How does a small helical protein hold on to a surface where positive and negative charges sit side by side? The target here, a HIT domain-containing protein, mixes lysines, arginines and acids with a few nonpolar side chains, so a charged group reaching for one partner can easily end up beside a like charge. All the structures and binding outcomes that follow are computed predictions, not measurements.

The target sequence: MDNSKKIYETENFIVEAHGKPFITRTEGGHIRIRIKDLSITDRTKIEPKVAIELARLTMIVGKAFEIAMNNRGIEVVKINYQDMGNWAYKKNELPYLHIHVFGRAKNSLKQPFPESVYLPDRKTGFYDNFESLNDEDITEIQKQIGIVEREDKYNVENWHL

The starting design, an 84-residue minibinder: SGFDTPEEQEDLIRLLQLTIERMGAGVTDDQIRAAAAEALAQADDNTWDEAIVTRVGRLLEESVGISEEEFNRAAGEVMTELSR

Folding the sequences together gives this model.
């Protein structure tokens, strides 16, 4: 495995700390939400109930991630959500549905905020020393997911899940 | 990828064996290993683990005639279970 670490799981999705992050932890960090069924190539292929599950999950994760990183001393001011899949085309490979969830820290130097996140090709070496979310980050994120998912807004009955 | 060392490559083989077993497919260990070796030979530092796995599914569809879709679904289930 690419050293991604599992944070949370729903019926159809896995939430992971990205093992080769596009944003280093000290500048906000990088979570990946991937679909469990690898035959599903993009969001247009999921059934409505799975789409609702995904929407609820991204909202919970995004809020929890921002709170958790701030509690950890990294001033994340915005969460970006991107399901790209472009790089599968460099290898003529079948893409699968996954969403990048990026923390954008106020004082980022390598990827300045509020500019669009800078994502050059990995061959440039730009990411070579980037740090994944560490175990303490993951523990705090899991804690905040637990708190956020219990908010009335996220009661599964309100989402028809 | 996370399949760089010999030990990690045997982890890939185990993942593929469990996937084939779940499918109930008649794919031999030699066929699994050949497809894995080809998929790994095409990989570089930018290749994701999932991409290597789905490439194996494509290769086995071409060589053995198994369903790539069924393989990818089963592989996703096995990867999820191994991550727990």
């Amino acid at each position: 495995m690419d050293n991604s670490k599992k944070i949370y799981e729903t019926e159809n999705f896995i939430v992971e700390a990205h093992g080769k992050p596009f944003i280093t932890r000290t500048e906000g960090g990088h979570i990946r939400i991937r679909i469990k069924d690898l035959s599903i190539t993009d969001r247009t292929k999921i059934e409505p109930k799975v789409a609702i599950e995904l929407a609820r999950l991204t909202m919970i994760v995004g809020k929890a991630f921002e709170i958790a990183m701030n509690n950890r001393g990294i001033e994340v001011v915005k969460i970006n959500y991107q399901d790209m899949g472009n790089w599968a085309y460099k290898k003529n490979e079948l893409p699968y549905l996954h969403i990048h969830v990026f923390g954008r820290a106020k004082n980022s130097l390598k990827q300045p905020f509020p500019e669009s996140v800078y994502l050059p090709d990995r061959k440039t070496g730009f990411y070579d020393n980037f740090e994944s979310l560490n175990d303490e980050d993951i523990t705090e994120i899991q804690k905040q997911i637990g708190i956020v998912e219990r908010e009335d807004k996220y009661n599964v009955e309100n989402w028809h899940l | 990828s996370g399949f760089d060392t010999p030990e990690e490559q045997e982890d890939l083989i185990r993942l593929l064996q469990l996937t084939i077993e779940r499918m109930g497919a008649g794919v031999t260990d030699d066929q699994i290993r050949a497809a894995a070796a080809e998929a790994l030979a095409q990989a570089d530092d930018n290749t994701w683990d999932e991409a290597i796995v789905t490439r194996v599914g494509r290769l086995l569809e071409e060589s053995v005639g198994i369903s790539e879709e069924e393989f990818n679904r089963a592989a996703g289930e096995v990867m999820t279970e191994l991550s727990r």

The binder meets the target mainly through helix 3, the loop leading into it, and helix 4. Each candidate is made from the best design so far, called the parent, and compared with it. Mutations are always in the binder.

The first candidate changes T to E at position 80 and S to Q at position 83, both in helix 4. T80 rests against the target's I14 and K36, while S83 only grazes its K6 and I14. With these mutations, predicted binding comes out far weaker than for the parent. No reliable bound arrangement emerges. A charge beside the nonpolar I14 may be costly, but the two effects cannot be separated.

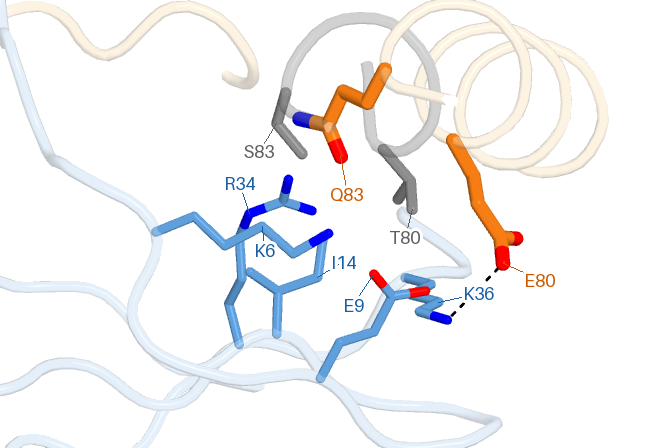
T to E at 80 and S to Q at 83, with old side chains gray, new ones orange, and target K6, I14 and K36 among the blue residues. In every panel, a dashed line is a polar contact in that particular model; some don't hold up in repeat predictions, and the text doesn't count them.

Next come I to S at position 20 and W to D at position 48. I20, in helix 1, has no lasting target contact, while the loop residue W48 lies against target R32, H98 and H100. The predicted effect is strongly unfavorable for binding, and the binder finds no convincing placement. Serine might undermine the binder's fold, or the large ring might be missed.

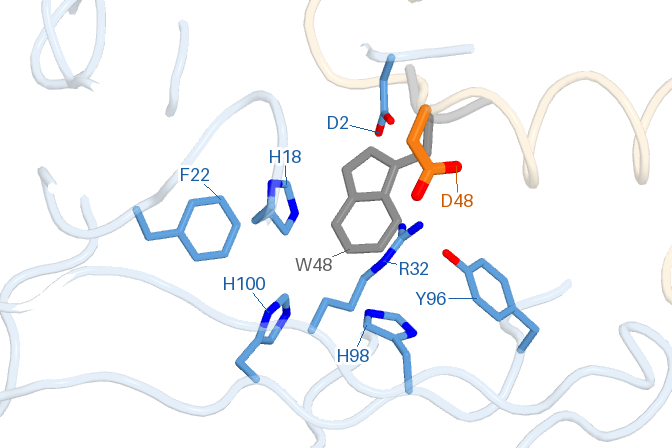
W to D at 48, overlaid on the parent's pose, with target R32, Y96, H98 and H100.

Another candidate changes D to W at position 45 and W to Q at position 48. D45 hydrogen bonds through its backbone to target K20, and W48 has the contacts just described. Modelled binding strength seems level with the parent, which stays. W45 keeps the backbone bond, and Q48 hydrogen bonds to target R32 and Y96, suggesting that polar contacts can stand in for the ring.

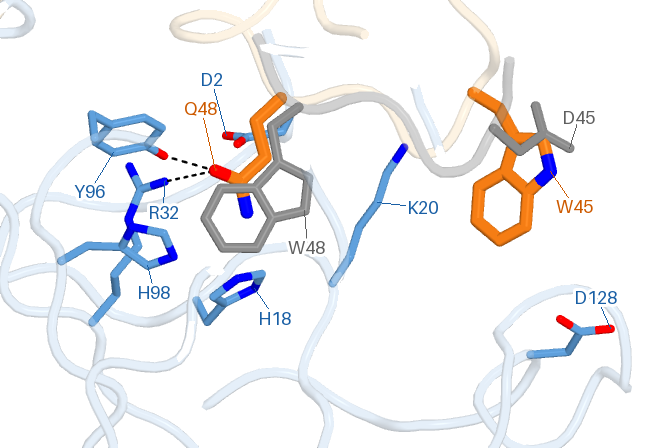
W to Q at 48 and D to W at 45, with target K20, R32 and Y96.

In helix 3, T to R at position 54 replaces a short side chain that touches target L38. This variant is predicted to be strongly affinity-enhancing, and it becomes the parent. R54 hydrogen bonds to the target backbone at L38, L94 and P95 and lies against Y96, while binder N46 gains contact with target W87. Arginine's reach and multiple hydrogen bond donors probably let it tie into two target loops at once.

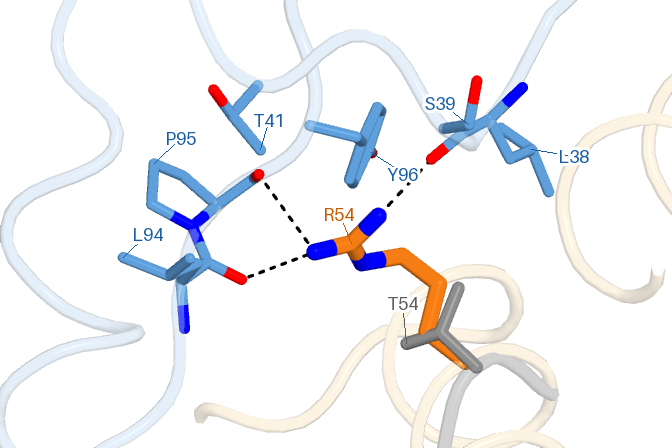
T to R at 54, with target L38, L94, P95 and Y96.

The following candidate pairs D to Y at position 45 with R to M at position 54. D45 now leans on target R122, and R54 makes those backbone bonds. With this pair, computed binding comes out weaker than for the parent. Y45 touches target R122 and K123, and M54 touches target L94 and Y96. Methionine is long but cannot donate hydrogen bonds, a likely reason for the loss, though the tyrosine may contribute.

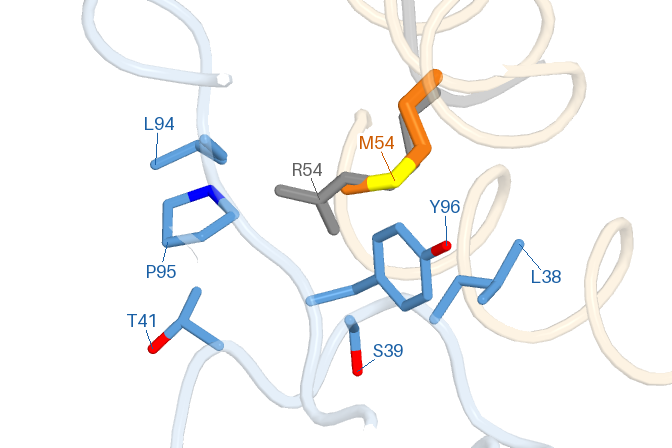
R to M at 54, with target L38, L94, P95 and Y96.

Back in helix 4, N to R at position 72 accompanies R to E at position 73. N72 sits against target L38 and S39, and R73 forms a salt bridge with target D37. The expected effect on binding is highly unfavorable. The complex is too uncertain to show new contacts. Reversing the charge facing D37 plausibly turns attraction into repulsion, and the bulkier residue at 72 could add crowding.

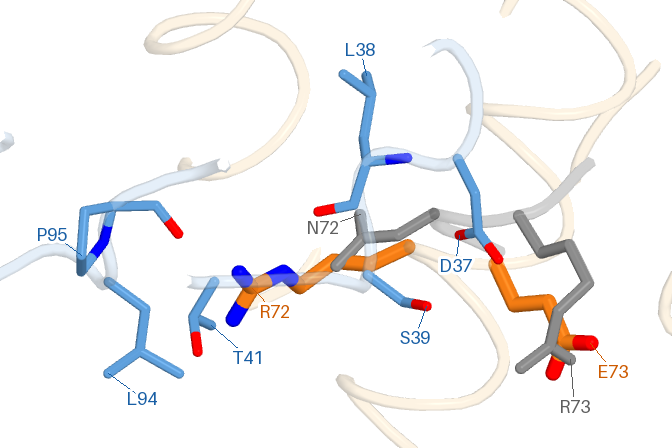
N to R at 72 and R to E at 73, with target D37, L38 and S39.

Now R to Q at position 55 is combined with T to E at position 80. R55, in helix 3, forms a salt bridge with target E93, and T80 still rests on target I14 and K36. Predicted binding strength seems far lower than for the parent, again without a trustworthy pose. Both candidates carrying E80 have fared badly, but losing the positive charge at 55 could also explain this result.

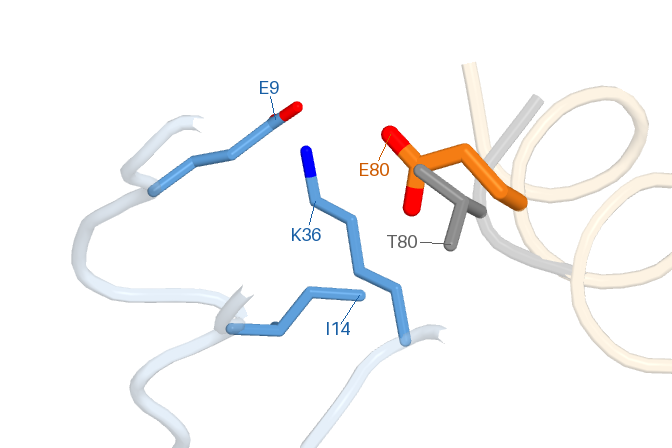
T to E at 80, with target E9, I14 and K36.

A single mutation, R to V at position 55, replaces that same partner of target E93. The variant is computed to be sharply affinity-lowering. V55 makes no persistent target contact, binder N46 loses its contact with target W87, and binder E50 no longer nestles against target R34. This isolates the arginine as important, probably because its salt bridge also helps seat the surrounding interface.

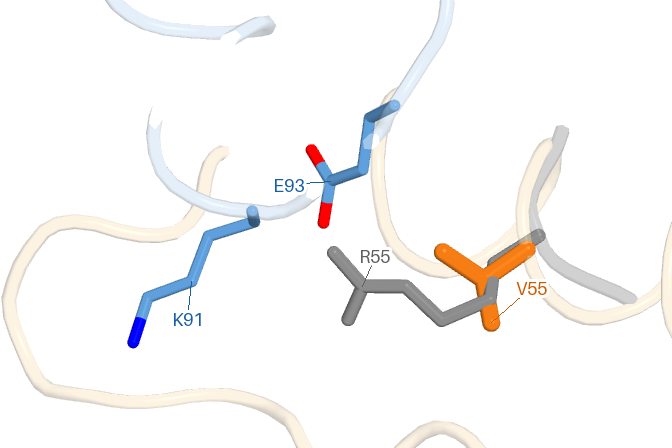
R to V at 55, with target K91 and E93.

The next pair is T to I at position 47, in the loop, and E to D at position 77, in helix 4. In this parent T47 has no stable target contact, and E77 just brushes target K36. With both mutations, predicted binding comes out about equal to the parent, which is kept. Binder W48 gains a hydrogen bond to target H18, but neither new side chain engages more than the old one, which may explain the tie.

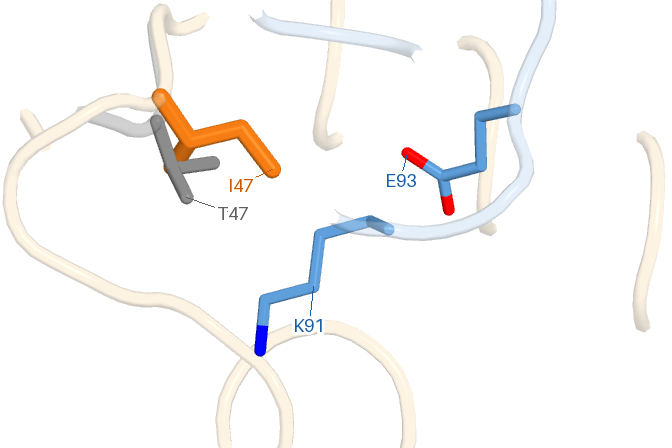
T to I at 47, with target K91 and E93.

Then come T to D at position 47 and T to V at position 80. The first threonine lacks a steady partner, and the second meets target I14 and K36. The modelled effect is favorable for binding, and both mutations pass into the new parent. D47 forms a salt bridge with target K91, despite lying near target E93, and binder D45 and N46 gain hydrogen bonds with target R122. V80 keeps threonine's contacts, with a methyl replacing the hydroxyl, which may suit I14 better. Either mutation could account for the gain.

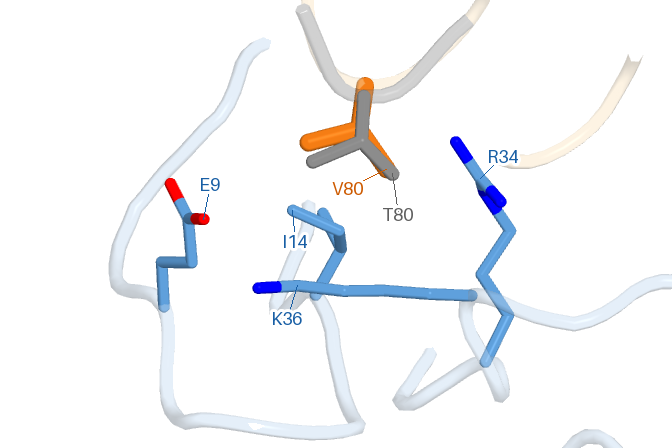
T to V at 80, with target I14, R34 and K36.

R to D at position 55 reverses the charge of a residue that now pairs with target E93 while also touching the like-charged target K91. Computed binding strength seems lower than for the parent. D55 bridges to K91 instead and sits close to E93, while binder D44 loses its own bridge to K91. The new acid apparently competes for a lysine that already has partners.

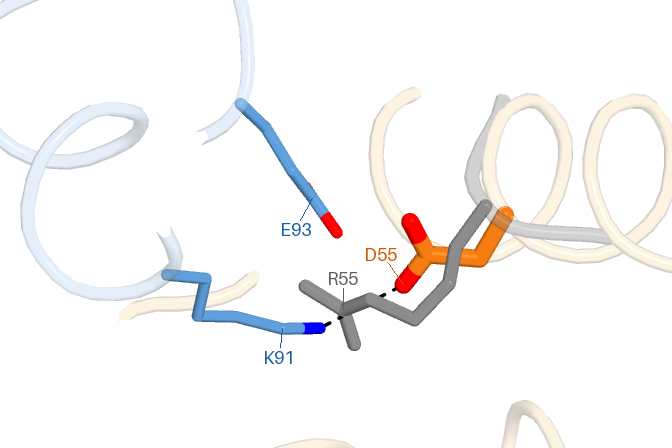
R to D at 55, with target K91 and E93.

Another candidate carries E to Y at position 8 and W to D at position 48. E8, in helix 1, scarcely reaches target M1. In this parent, W48 hydrogen bonds to target D2 and lies along D2, H18, G19 and K20. The variant is predicted to be affinity-enhancing and becomes the parent. Y8 settles against M1 as binder G2 and F3 let go of it, and D48 forms a salt bridge with target R32 and a hydrogen bond to target Y96. Both may help. The earlier collapse with D48 now points toward the serine at 20, although the parents differ.

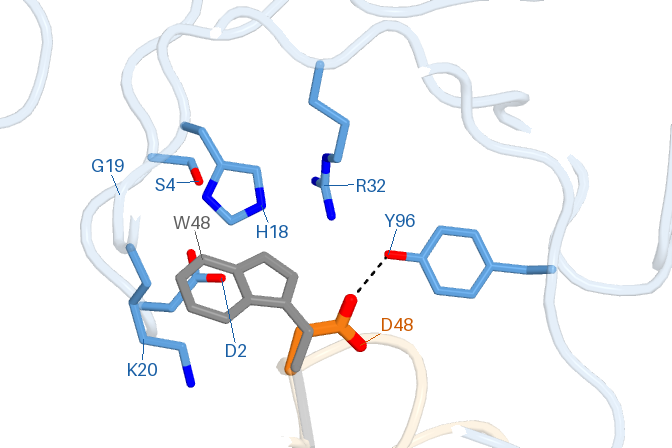
W to D at 48, with target D2, H18, K20, R32 and Y96.

D to N at position 47 neutralizes a residue that bridges to target K91, lies near target E93 and bonds through its backbone to target K20. With this mutation, modelled binding comes out about equal to the parent, so D47 stays. N47 keeps only the backbone bond, while binder Q42 gains one to K91. The lost attraction and the relieved repulsion may roughly cancel.

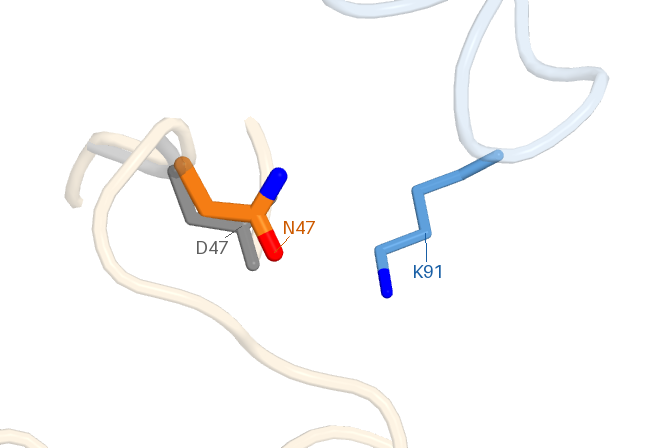
D to N at 47, with target K91.

D to A at position 47 replaces the same aspartate, this time alongside E to N at position 69, a helix 4 residue that skims target S39. The predicted effect is unfavorable for binding. A47 retains the bond to target K20 and N69 rests on S39, but binder D45 loses its backbone bond to target R122. The loop may prefer aspartate or asparagine at 47, though position 69 could be responsible.

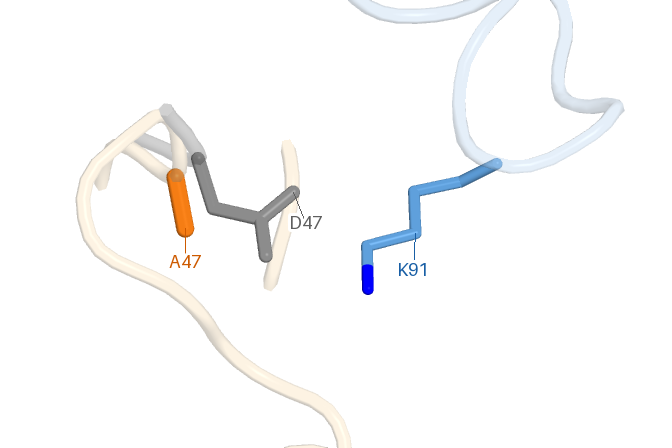
D to A at 47, with target K91.

In helix 2, Q to Y at position 42 alters a residue with only glancing contacts to target K91 and E93. Expected binding strength seems level with the parent, which is retained. Y42 merely brushes K91, so this position probably lies too far out for the ring to matter.

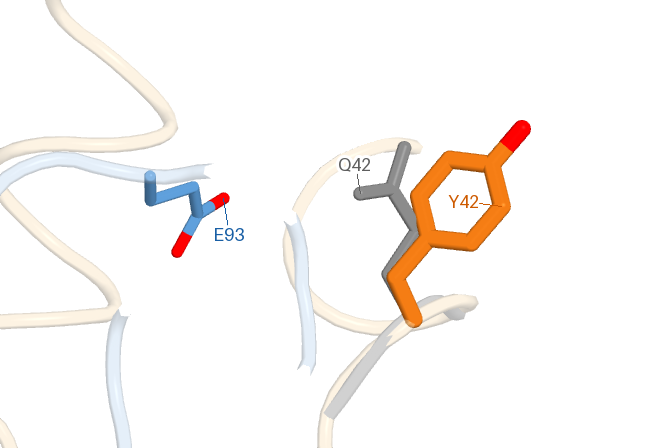
Q to Y at 42, with target E93.

N to D at position 46 comes with V to D at position 80. N46 fits against target W87, K90 and R122, hydrogen bonding to D121 and the backbone of R122, while V80 lies on target I14 and K36. This variant is modelled as affinity-lowering, even though D46 gains a salt bridge to K90 and D80 gains one to target R34. D46 loses the hydrogen bonds and faces the like charge of D121, and D80 puts a charge against I14. Either cost could outweigh the new bridges.

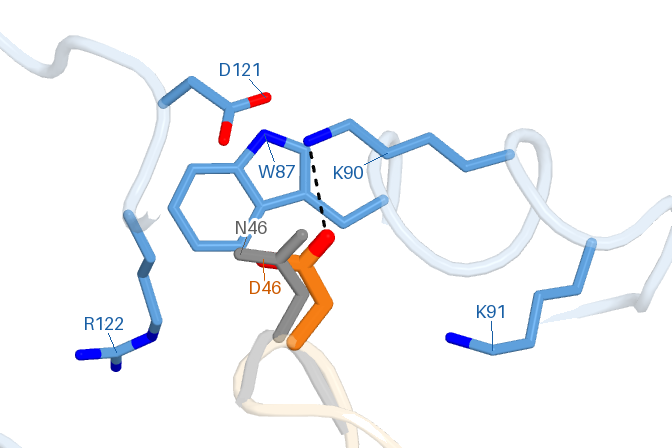
N to D at 46, with target W87, K90, D121 and R122.

The best design overall carries E to Y at position 8, T to D at 47, W to D at 48, T to R at 54 and T to V at 80. It has a confidently modelled interface and is predicted to bind far better than the start.

Its sequence: SGFDTPEYQEDLIRLLQLTIERMGAGVTDDQIRAAAAEALAQADDNDDDEAIVRRVGRLLEESVGISEEEFNRAAGEVMVELSR

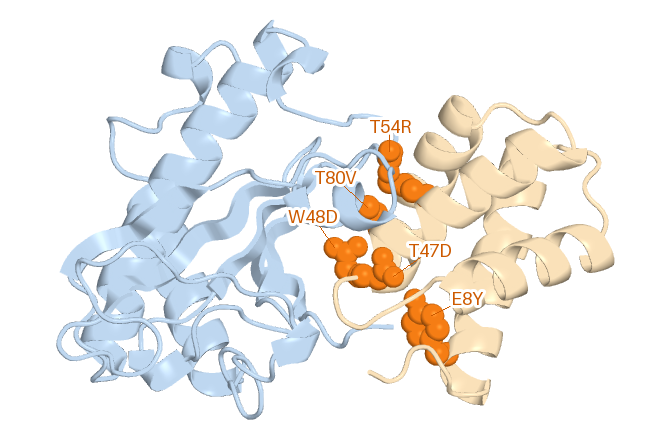
The whole final complex, with the target pale blue, the binder pale orange and side chains that differ from the start as orange spheres.

For this target, the predictions most clearly favor two arginines on helix 3: R54 to hydrogen bond with the target's loop backbone, and R55 to pair with its E93. In the best model, acids at binder positions 48 and 50 engage target R32 and Y96, and a tyrosine at 8 covers target M1, though none is tested alone. Position 47 accepts aspartate or asparagine. Paired mutations also suggest keeping asparagine at 46 and 72, arginine at 73 opposite target D37, and a small, uncharged residue such as valine at 80.

The predictions disfavor replacing either helix 3 arginine and, less certainly, placing acids at 46, 73 or 80. On this mixed surface, they argue against adding a salt bridge when it costs existing hydrogen bonds or takes a partner from another binder residue.